The target is a carboxymuconolactone decarboxylase family protein from Chengkuizengella sp. 2205SS18-9.

Target sequence: MLDLSTELSGVFNQFYEKTIEGESLSEKEKVVAILTAATILGDKDTLKNIVISAKQLGFTNEQLGQINGITIAIRGQHLKNQFHVKVENKQANSCCQ

Starting binder: SLEEDIKTLNVFDYIFDLLAKNILNVEKTLEIIRFGKRLIREAAKENPKASAKIKSLIAEMLDILDSAEELAEVILN

Folding the sequences together gives this model.
Amino acid sequence: MLDLSTELSGVFNQFYEKTIEGESLSEKEKVVAILTAATILGDKDTLKNIVISAKQLGFTNEQLGQINGITIAIRGQHLKNQFHVKVENKQANSCCQ
Amino acid sequence: SLEEDIKTLNVFDYIFDLLAKNILNVEKTLEIIRFGKRLIREAAKENPKASAKIKSLIAEMLDILDSAEELAEVILN
């Protein structure tokens, strides 16, 4: 955060705090959302902090592993759909879209 | 070649099959992720003429596994 970005940092911090402190989602729901996003982004620092919070809220390793599995599944489906379209268009010329 | 591209995709399917059988076991999942990264890297070396699209899919699969590896490691620490 440098001089040019000082006002952006202040506005962003307010946005961040209001979003995280919002009560439409429970604390567990927020943990799931943050954990999923941090995993997809590869944000290691956020991952470490959010896993600590999740364990304090009572998440088991099995539950956290399922969240990890969900990120793999969603990203894998997106990747497969990209390749599936390319490969099957060459092999299945009459497929309805 | 197309045959080599198909072998690469079969590696992806193999990795997903292993993960599906072990999704509830974080330690085993971490092993499978590390193994899968090695398999994909070896497949990429054996397909140096892969199309830009296949190279992009390889890179994205490795990124998926890198991110999943990181979370699995943090869970187990």

Every structure and every change in binding described here is a computed prediction, not an observation.

Our first round mutates the binder's Leu57 to Met and Ala68 to Gln. Leu57 rests against the target's Leu79 and Phe83, while Ala68 touches its Ile72 and makes a backbone hydrogen bond to its Asn68. Is this a predicted upgrade over the starting design, our reference? No, it is a large downgrade, and the reference stays. Met57 keeps the same partners, while Gln68 reaches the target's Thr71 but loses the hydrogen bond. A long polar side chain may fit poorly where alanine sat, though either mutation could be responsible.

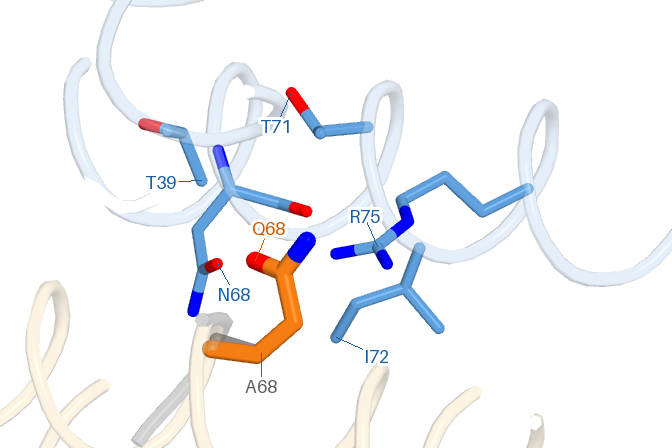
Ala68 to Gln near the target's Asn68, Thr71 and Ile72, with the old side chain gray, the new one orange and target residues blue. Throughout, dashed lines are the polar contacts of just the one model drawn; only those that persist from model to model count as bonds in the text.

Next come Leu9 to Tyr and Ile75 to Tyr. Leu9 touches the target's Phe83; Ile75 lies against its Asn61 and Leu64, with a backbone hydrogen bond to Lys55. Do the tyrosines weaken predicted binding? Yes, and both are dropped. Tyr9 keeps its partner, and Tyr75 adds contact with Lys55 and a hydrogen bond to the Asn61 backbone. The binder's Leu71 loses the target's Leu35, but the contacts offer no clear explanation.

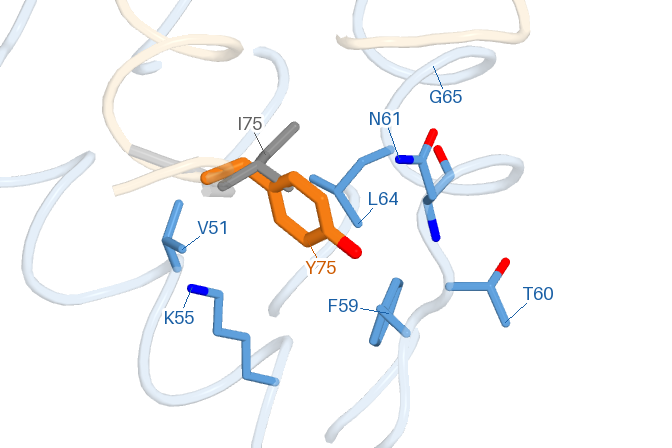
Ile75 to Tyr beside the target's Lys55, Asn61 and Leu64.

Now take Ser67 to Leu and Leu71 to Thr. Ser67 hydrogen-bonds to the backbone of the target's Thr39, and Leu71 nestles among its Leu35, Thr39, Leu47 and Asn68. Does the pair hurt or help modelled binding? Neither, so the reference stands. Leu67 gives up the hydrogen bond and touches Ile40, while Thr71 loses Leu35 and hydrogen-bonds to Thr39. The gains and losses may cancel.

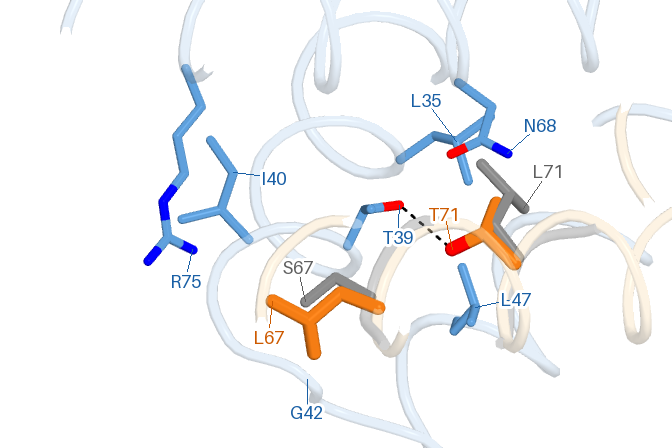
Leu71 to Thr and Ser67 to Leu around the target's Leu35, Thr39, Ile40 and Leu47.

What about Leu9 to Ala and Ile64 to Met, where Leu9 meets the target's Phe83 and Ile64 its Ile72 and Arg75? Plainly put, is predicted binding helped or harmed? Neither, really, and we keep neither. Both replacements hold the same partners, suggesting some latitude in the shape of these nonpolar side chains.

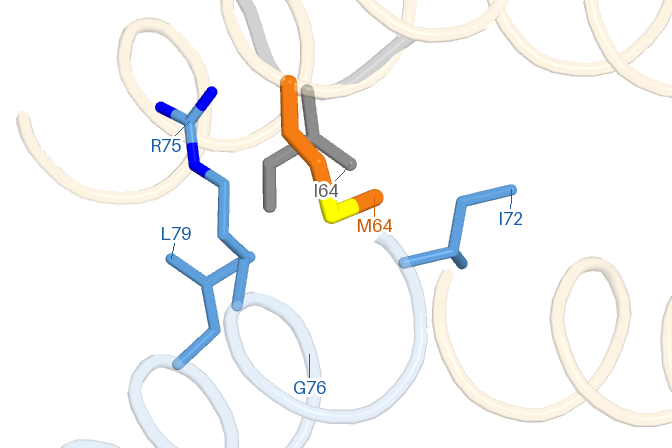
Ile64 to Met beside the target's Ile72 and Arg75.

The next round makes Ser67 to Asn and Asn77 to Gln. Ser67 has its hydrogen bond to the target's Thr39 backbone, and Asn77 has no steady partner. Is this an upgrade in computed binding? Yes, and it becomes the reference. Asn67 hydrogen-bonds to the backbones of both Thr39 and Ile40 and touches Gly42, whereas Gln77 only grazes the target's Lys55. An amide suits exposed backbone groups, making Asn67 the likelier contributor, though the two are not tested apart.

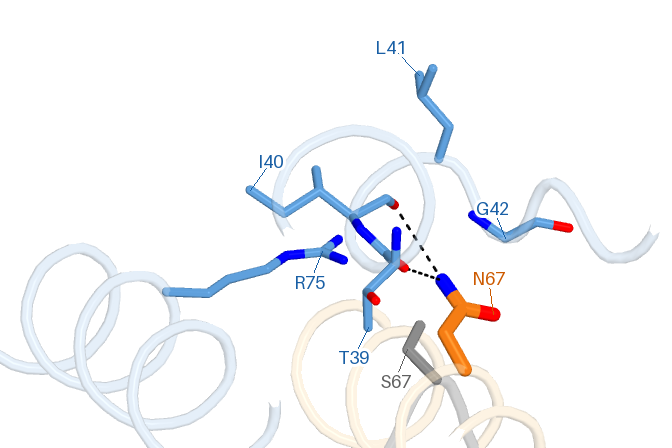
Ser67 to Asn near the target's Thr39, Ile40 and Gly42.

Consider Ala72 to Leu with Ile75 to Trp. Ala72 only brushes the target's Asn68, while Ile75 sits against its Asn61 and Leu64. Do these make a weaker binder in the prediction? No, a stronger one, and both carry forward. Leu72 settles against Asn68. Trp75 spreads across the target's Val51, Lys55, Phe59, Asn61 and Leu64 and hydrogen-bonds to Asn61. Its broad ring probably covers hydrophobic surface that isoleucine leaves open, although Leu72 may share the credit.

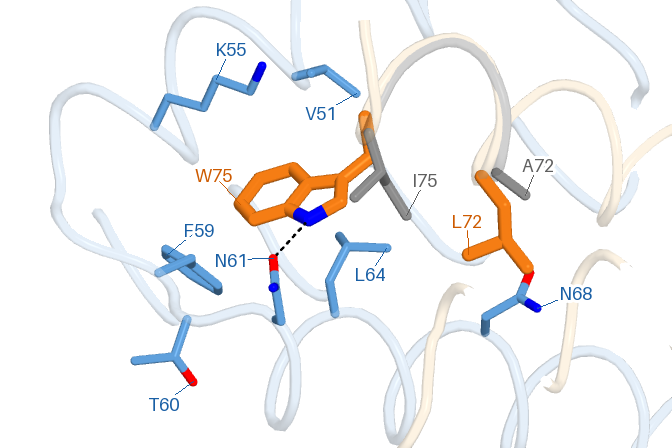
Ile75 to Trp and Ala72 to Leu with the target's Val51, Lys55, Phe59, Asn61, Leu64 and Asn68.

Now we try Asn10 to Asp and Trp75 to Ile. Asn10 has no steady target contact, and Trp75 covers the patch just described. Does this hurt or help predicted binding? It hurts greatly, and the reference stays. Asp10 finds no partner either, while Ile75 loses the target's Val51 and Phe59 and the hydrogen bond to Asn61. Leu72 is still present, so the tryptophan looks important in its own right.

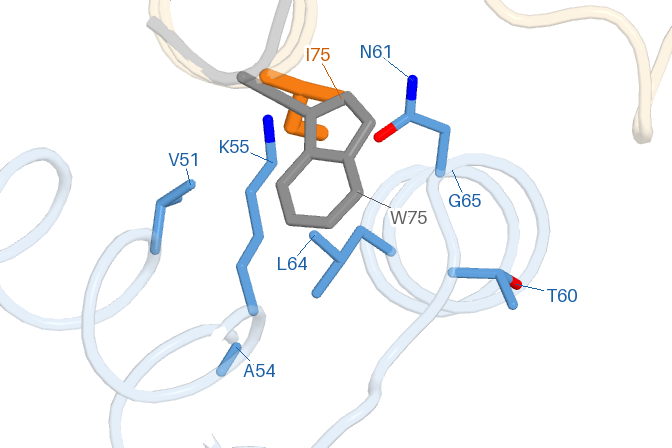
Trp75 to Ile near the target's Val51, Lys55, Asn61 and Leu64.

Next are Ile64 to Leu and Ala68 to Phe. In the reference, Ile64 touches the target's Thr39, Ile40, Ile72 and Arg75, and Ala68 touches its Ile72. Is modelled binding helped or harmed? It is badly harmed, so both are discarded. Leu64 retains only Arg75, while Phe68 reaches the target's Thr39, Asn68 and Thr71 as well as Ile72. The binder's Asp63 loses its salt bridge to Arg75, and Asn67 its bond to Ile40. Perhaps the ring wedges into a tight space and displaces its neighbours.

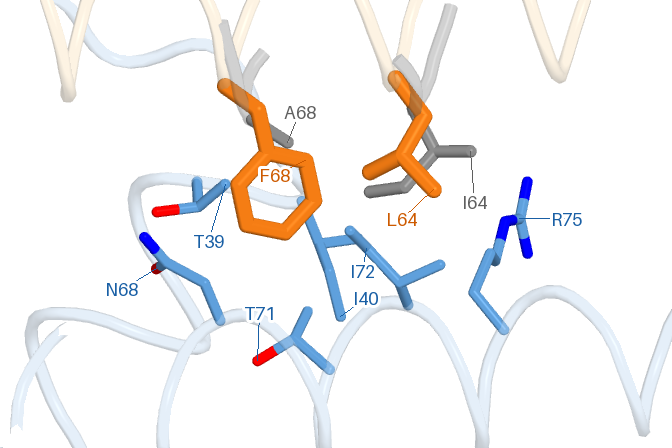
Ala68 to Phe and Ile64 to Leu among the target's Thr39, Thr71, Ile72 and Arg75.

Take Asp13 to Gly and Asn67 to Asp. Asp13 skims the target's Val87, and Asn67 bonds to its Thr39 and Ile40 backbones. Is this a predicted upgrade? No, it is a sideways move, and we leave it. Gly13 has no steady contact. Asp67 cannot donate the amide's hydrogen bonds, but it forms a salt bridge with the target's Arg75, while the binder's Asp63 loses that bridge. The new pairing may offset the losses.

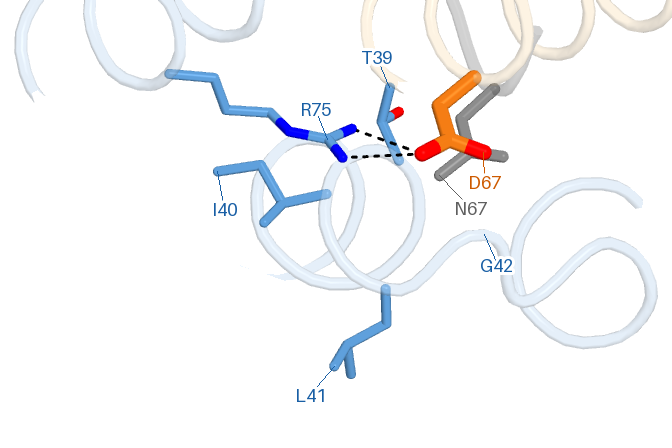
Asn67 to Asp near the target's Thr39, Ile40 and Arg75.

This round brings Asn67 to Gln and Leu71 to Tyr. Asn67 holds those same backbone groups, and Leu71 now lies among the target's Leu47, Leu64 and Asn68. Is the result expected to bind more weakly? Yes, much more weakly, so the reference holds. Gln67 keeps the bond to Ile40 but trades the one to Thr39 for one to the target's Arg75. Tyr71 adds the target's Leu35, Thr39 and Ile67 and bonds to its Leu64 backbone, yet the binder's Trp75 loses Phe59. Extra bulk may be unsettling the helix despite the added contacts.

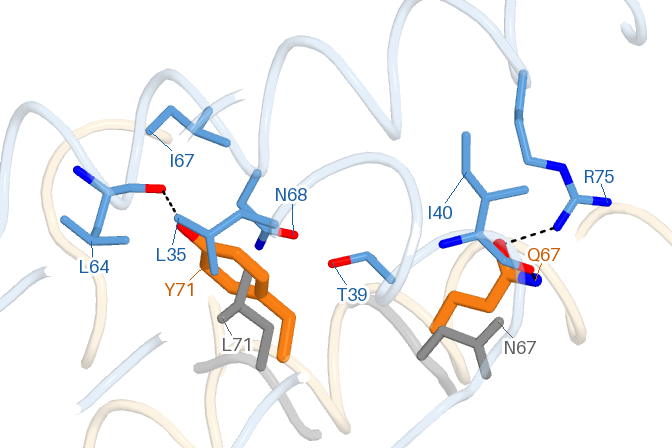
Leu71 to Tyr and Asn67 to Gln with the target's Leu35, Thr39, Ile40, Leu64 and Arg75.

Suppose we pair Ala68 to Gln with Leu71 to Tyr. Ala68 touches the target's Ile72, and Leu71 its Leu47, Leu64 and Asn68. Does that hurt or help computed binding? It hurts severely, and neither is kept. Gln68 stays on Ile72, Tyr71 gains Leu35 and a backbone partner in the target's Leu64 but loses Leu47, and the binder's Ile64 comes away from Ile40 and Ile72. Each mutation has appeared in another poor pair, so crowding at either site is plausible.

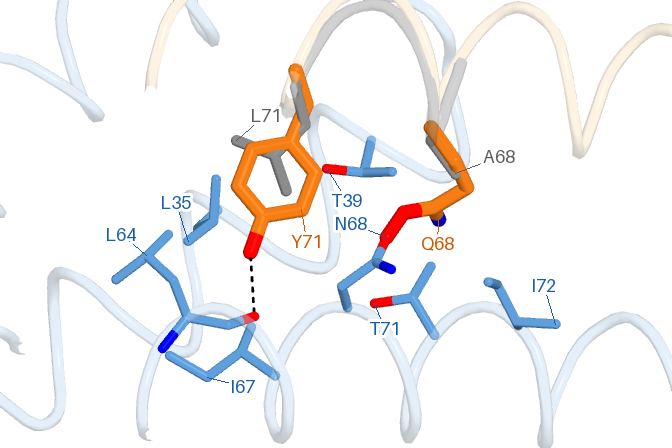
Leu71 to Tyr and Ala68 to Gln near the target's Leu35, Leu64, Asn68 and Ile72.

Now for Ile6 to Met and Leu24 to Ile. Ile6 just grazes the target's Asn89, and Leu24, in a binder loop, leans on its Glu62. Do they help or harm predicted binding? Neither, really, and the reference is unchanged. Met6 has no steady partner and Ile24 still meets Glu62, so these conservative swaps probably leave the interface much as it was.

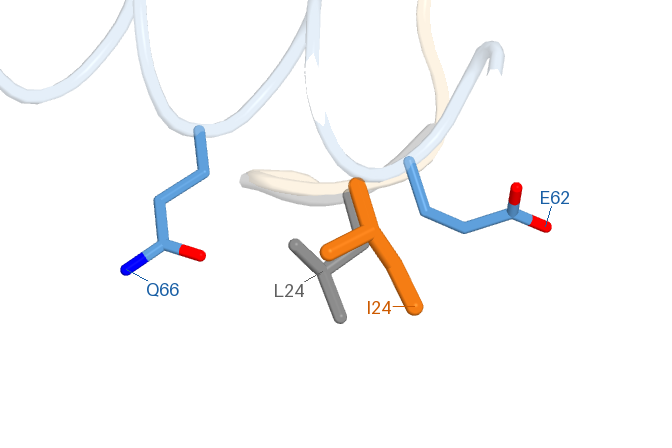
Leu24 to Ile beside the target's Glu62 and Gln66.

Then come Asn10 to Glu and Trp75 to Ile. Asn10 lacks a steady partner, while Trp75 spans the target's patch from Val51 to Leu64. Is this an upgrade in the prediction? No, it is a steep downgrade, and we discard it. Glu10 makes no lasting contact, and Ile75 again gives up Val51, Phe59 and the bond to Asn61. The repeat points to the missing ring, though both rounds also put an acid at position 10.

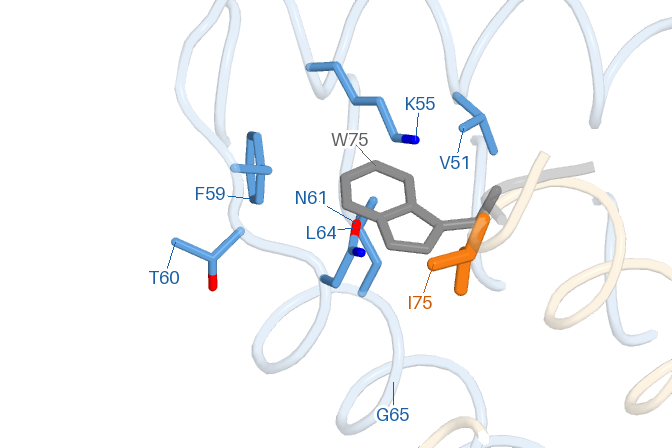
Trp75 to Ile with the target's Val51, Lys55, Phe59, Asn61 and Leu64.

What of Leu71 to Ser and Val74 to Phe? Leu71 contacts the target's Leu47, Leu64 and Asn68, and Val74 its Lys48 and Val51. Is predicted binding weaker? Yes, far weaker, so the reference remains. Ser71 makes only glancing contacts, while Phe74 adds Leu47. Serine may leave a mostly hydrophobic pocket underfilled, where the larger threonine was tolerated earlier, but the new ring could also be to blame.

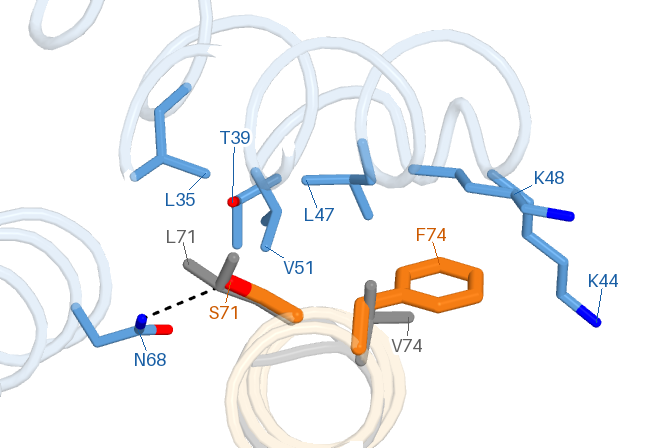
Leu71 to Ser and Val74 to Phe near the target's Leu47, Lys48, Val51 and Asn68.

Next we make Asn67 to Ala and Trp75 to Met. Asn67 bonds to the target's Thr39 and Ile40 backbones, and Trp75 reaches its Val51 and Phe59 and bonds to Asn61. Does this hurt or help modelled binding? It hurts a great deal, and both are dropped. Ala67 merely touches Thr39, and Met75 makes only the contacts isoleucine made. Losing hydrogen bonds and hydrophobic coverage together probably explains the fall.

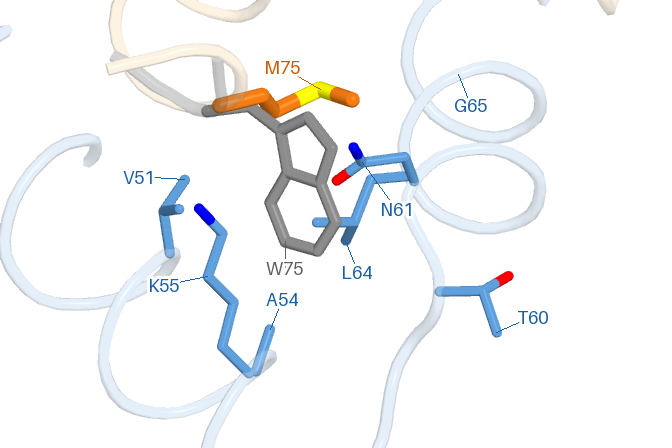
Trp75 to Met beside the target's Val51, Lys55, Asn61 and Leu64.

Consider Leu57 to Gly and Glu70 to Asp. Leu57 rests on the target's Leu79 and Phe83, and Glu70 lies against its Lys44. Is predicted binding helped or harmed? It is helped, and this becomes the reference. Gly57 hardly reaches the old partners, but Asp70 forms a salt bridge with Lys44. The binder's Leu19, Ile23 and Leu24 also gain the target's Ile72, Gly69 and Gln66, respectively. The shorter acid may place its charge better, or losing the leucine may let the binder settle; this round cannot separate them.

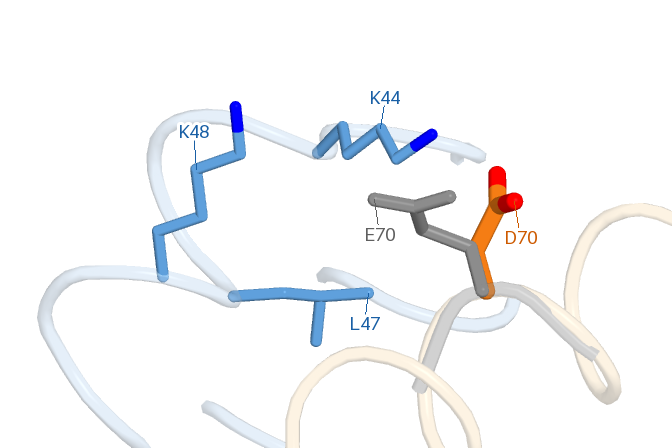
Glu70 to Asp near the target's Lys44, Leu47 and Lys48.

Now take Phe16 to Met and Leu71 to Phe. Phe16 touches the target's Ile72, and Leu71 its Leu47, Leu64 and Asn68. Is this a predicted upgrade? No, it is a large downgrade, and the reference stays. Met16 keeps Ile72, and Phe71 adds the target's Leu35 and Ile67, but the binder's Ile64 loses Ile72. As with tyrosine, a ring at position 71 may be too bulky, though Met16 could contribute.

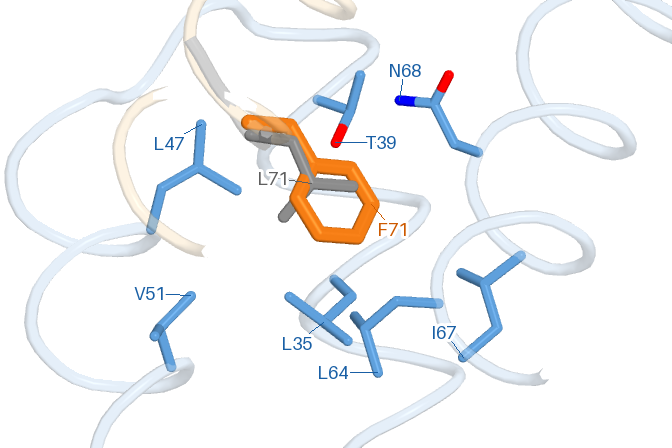
Leu71 to Phe among the target's Leu35, Leu47, Leu64, Ile67 and Asn68.

The best design overall therefore carries Leu57 to Gly, Ser67 to Asn, Glu70 to Asp, Ala72 to Leu, Ile75 to Trp and Asn77 to Gln. It is predicted to bind far better than the starting design, with a confidently modelled interface.

Final binder: SLEEDIKTLNVFDYIFDLLAKNILNVEKTLEIIRFGKRLIREAAKENPKASAKIKSGIAEMLDILDNAEDLLEVWLQ

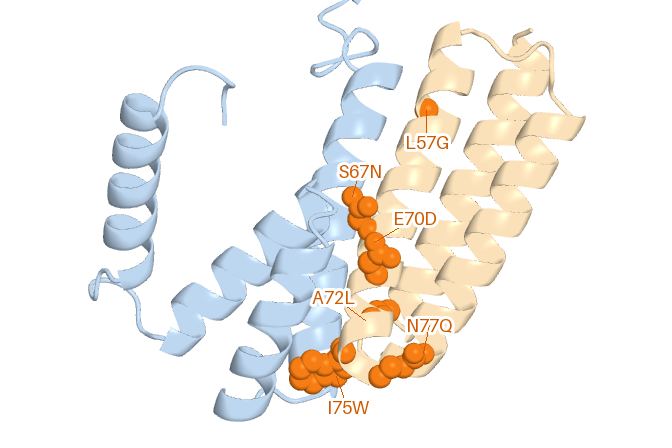
The final complex, with the target pale blue, the binder pale orange and the side chains that differ from the start as orange spheres.

So what does this target want? The predictions favor an interface carried mainly by the binder's third helix. The best-supported choice is tryptophan at position 75, covering the target's Val51, Lys55, Phe59 and Leu64 and hydrogen-bonding to its Asn61. They also favor a medium-sized side chain such as leucine at 71, a small alanine at 68, and asparagine at 67 to meet the target's Thr39 and Ile40 backbones. Acids at binder positions 60 and 63 pair with the target's Arg75, and aspartate at 70 with its Lys44. Nonpolar residues at binder positions 16, 19, 61, 64, 72 and 74 complete the fit, while 57 needs no large side chain.

The predictions argue against bulk at 68, aromatic rings or serine at 71, and isoleucine, methionine or tyrosine at 75, with the caution that every mutation came with a partner. Added contacts alone are a poor guide here: the favored side chains appear to fill the available space while leaving their neighbours seated.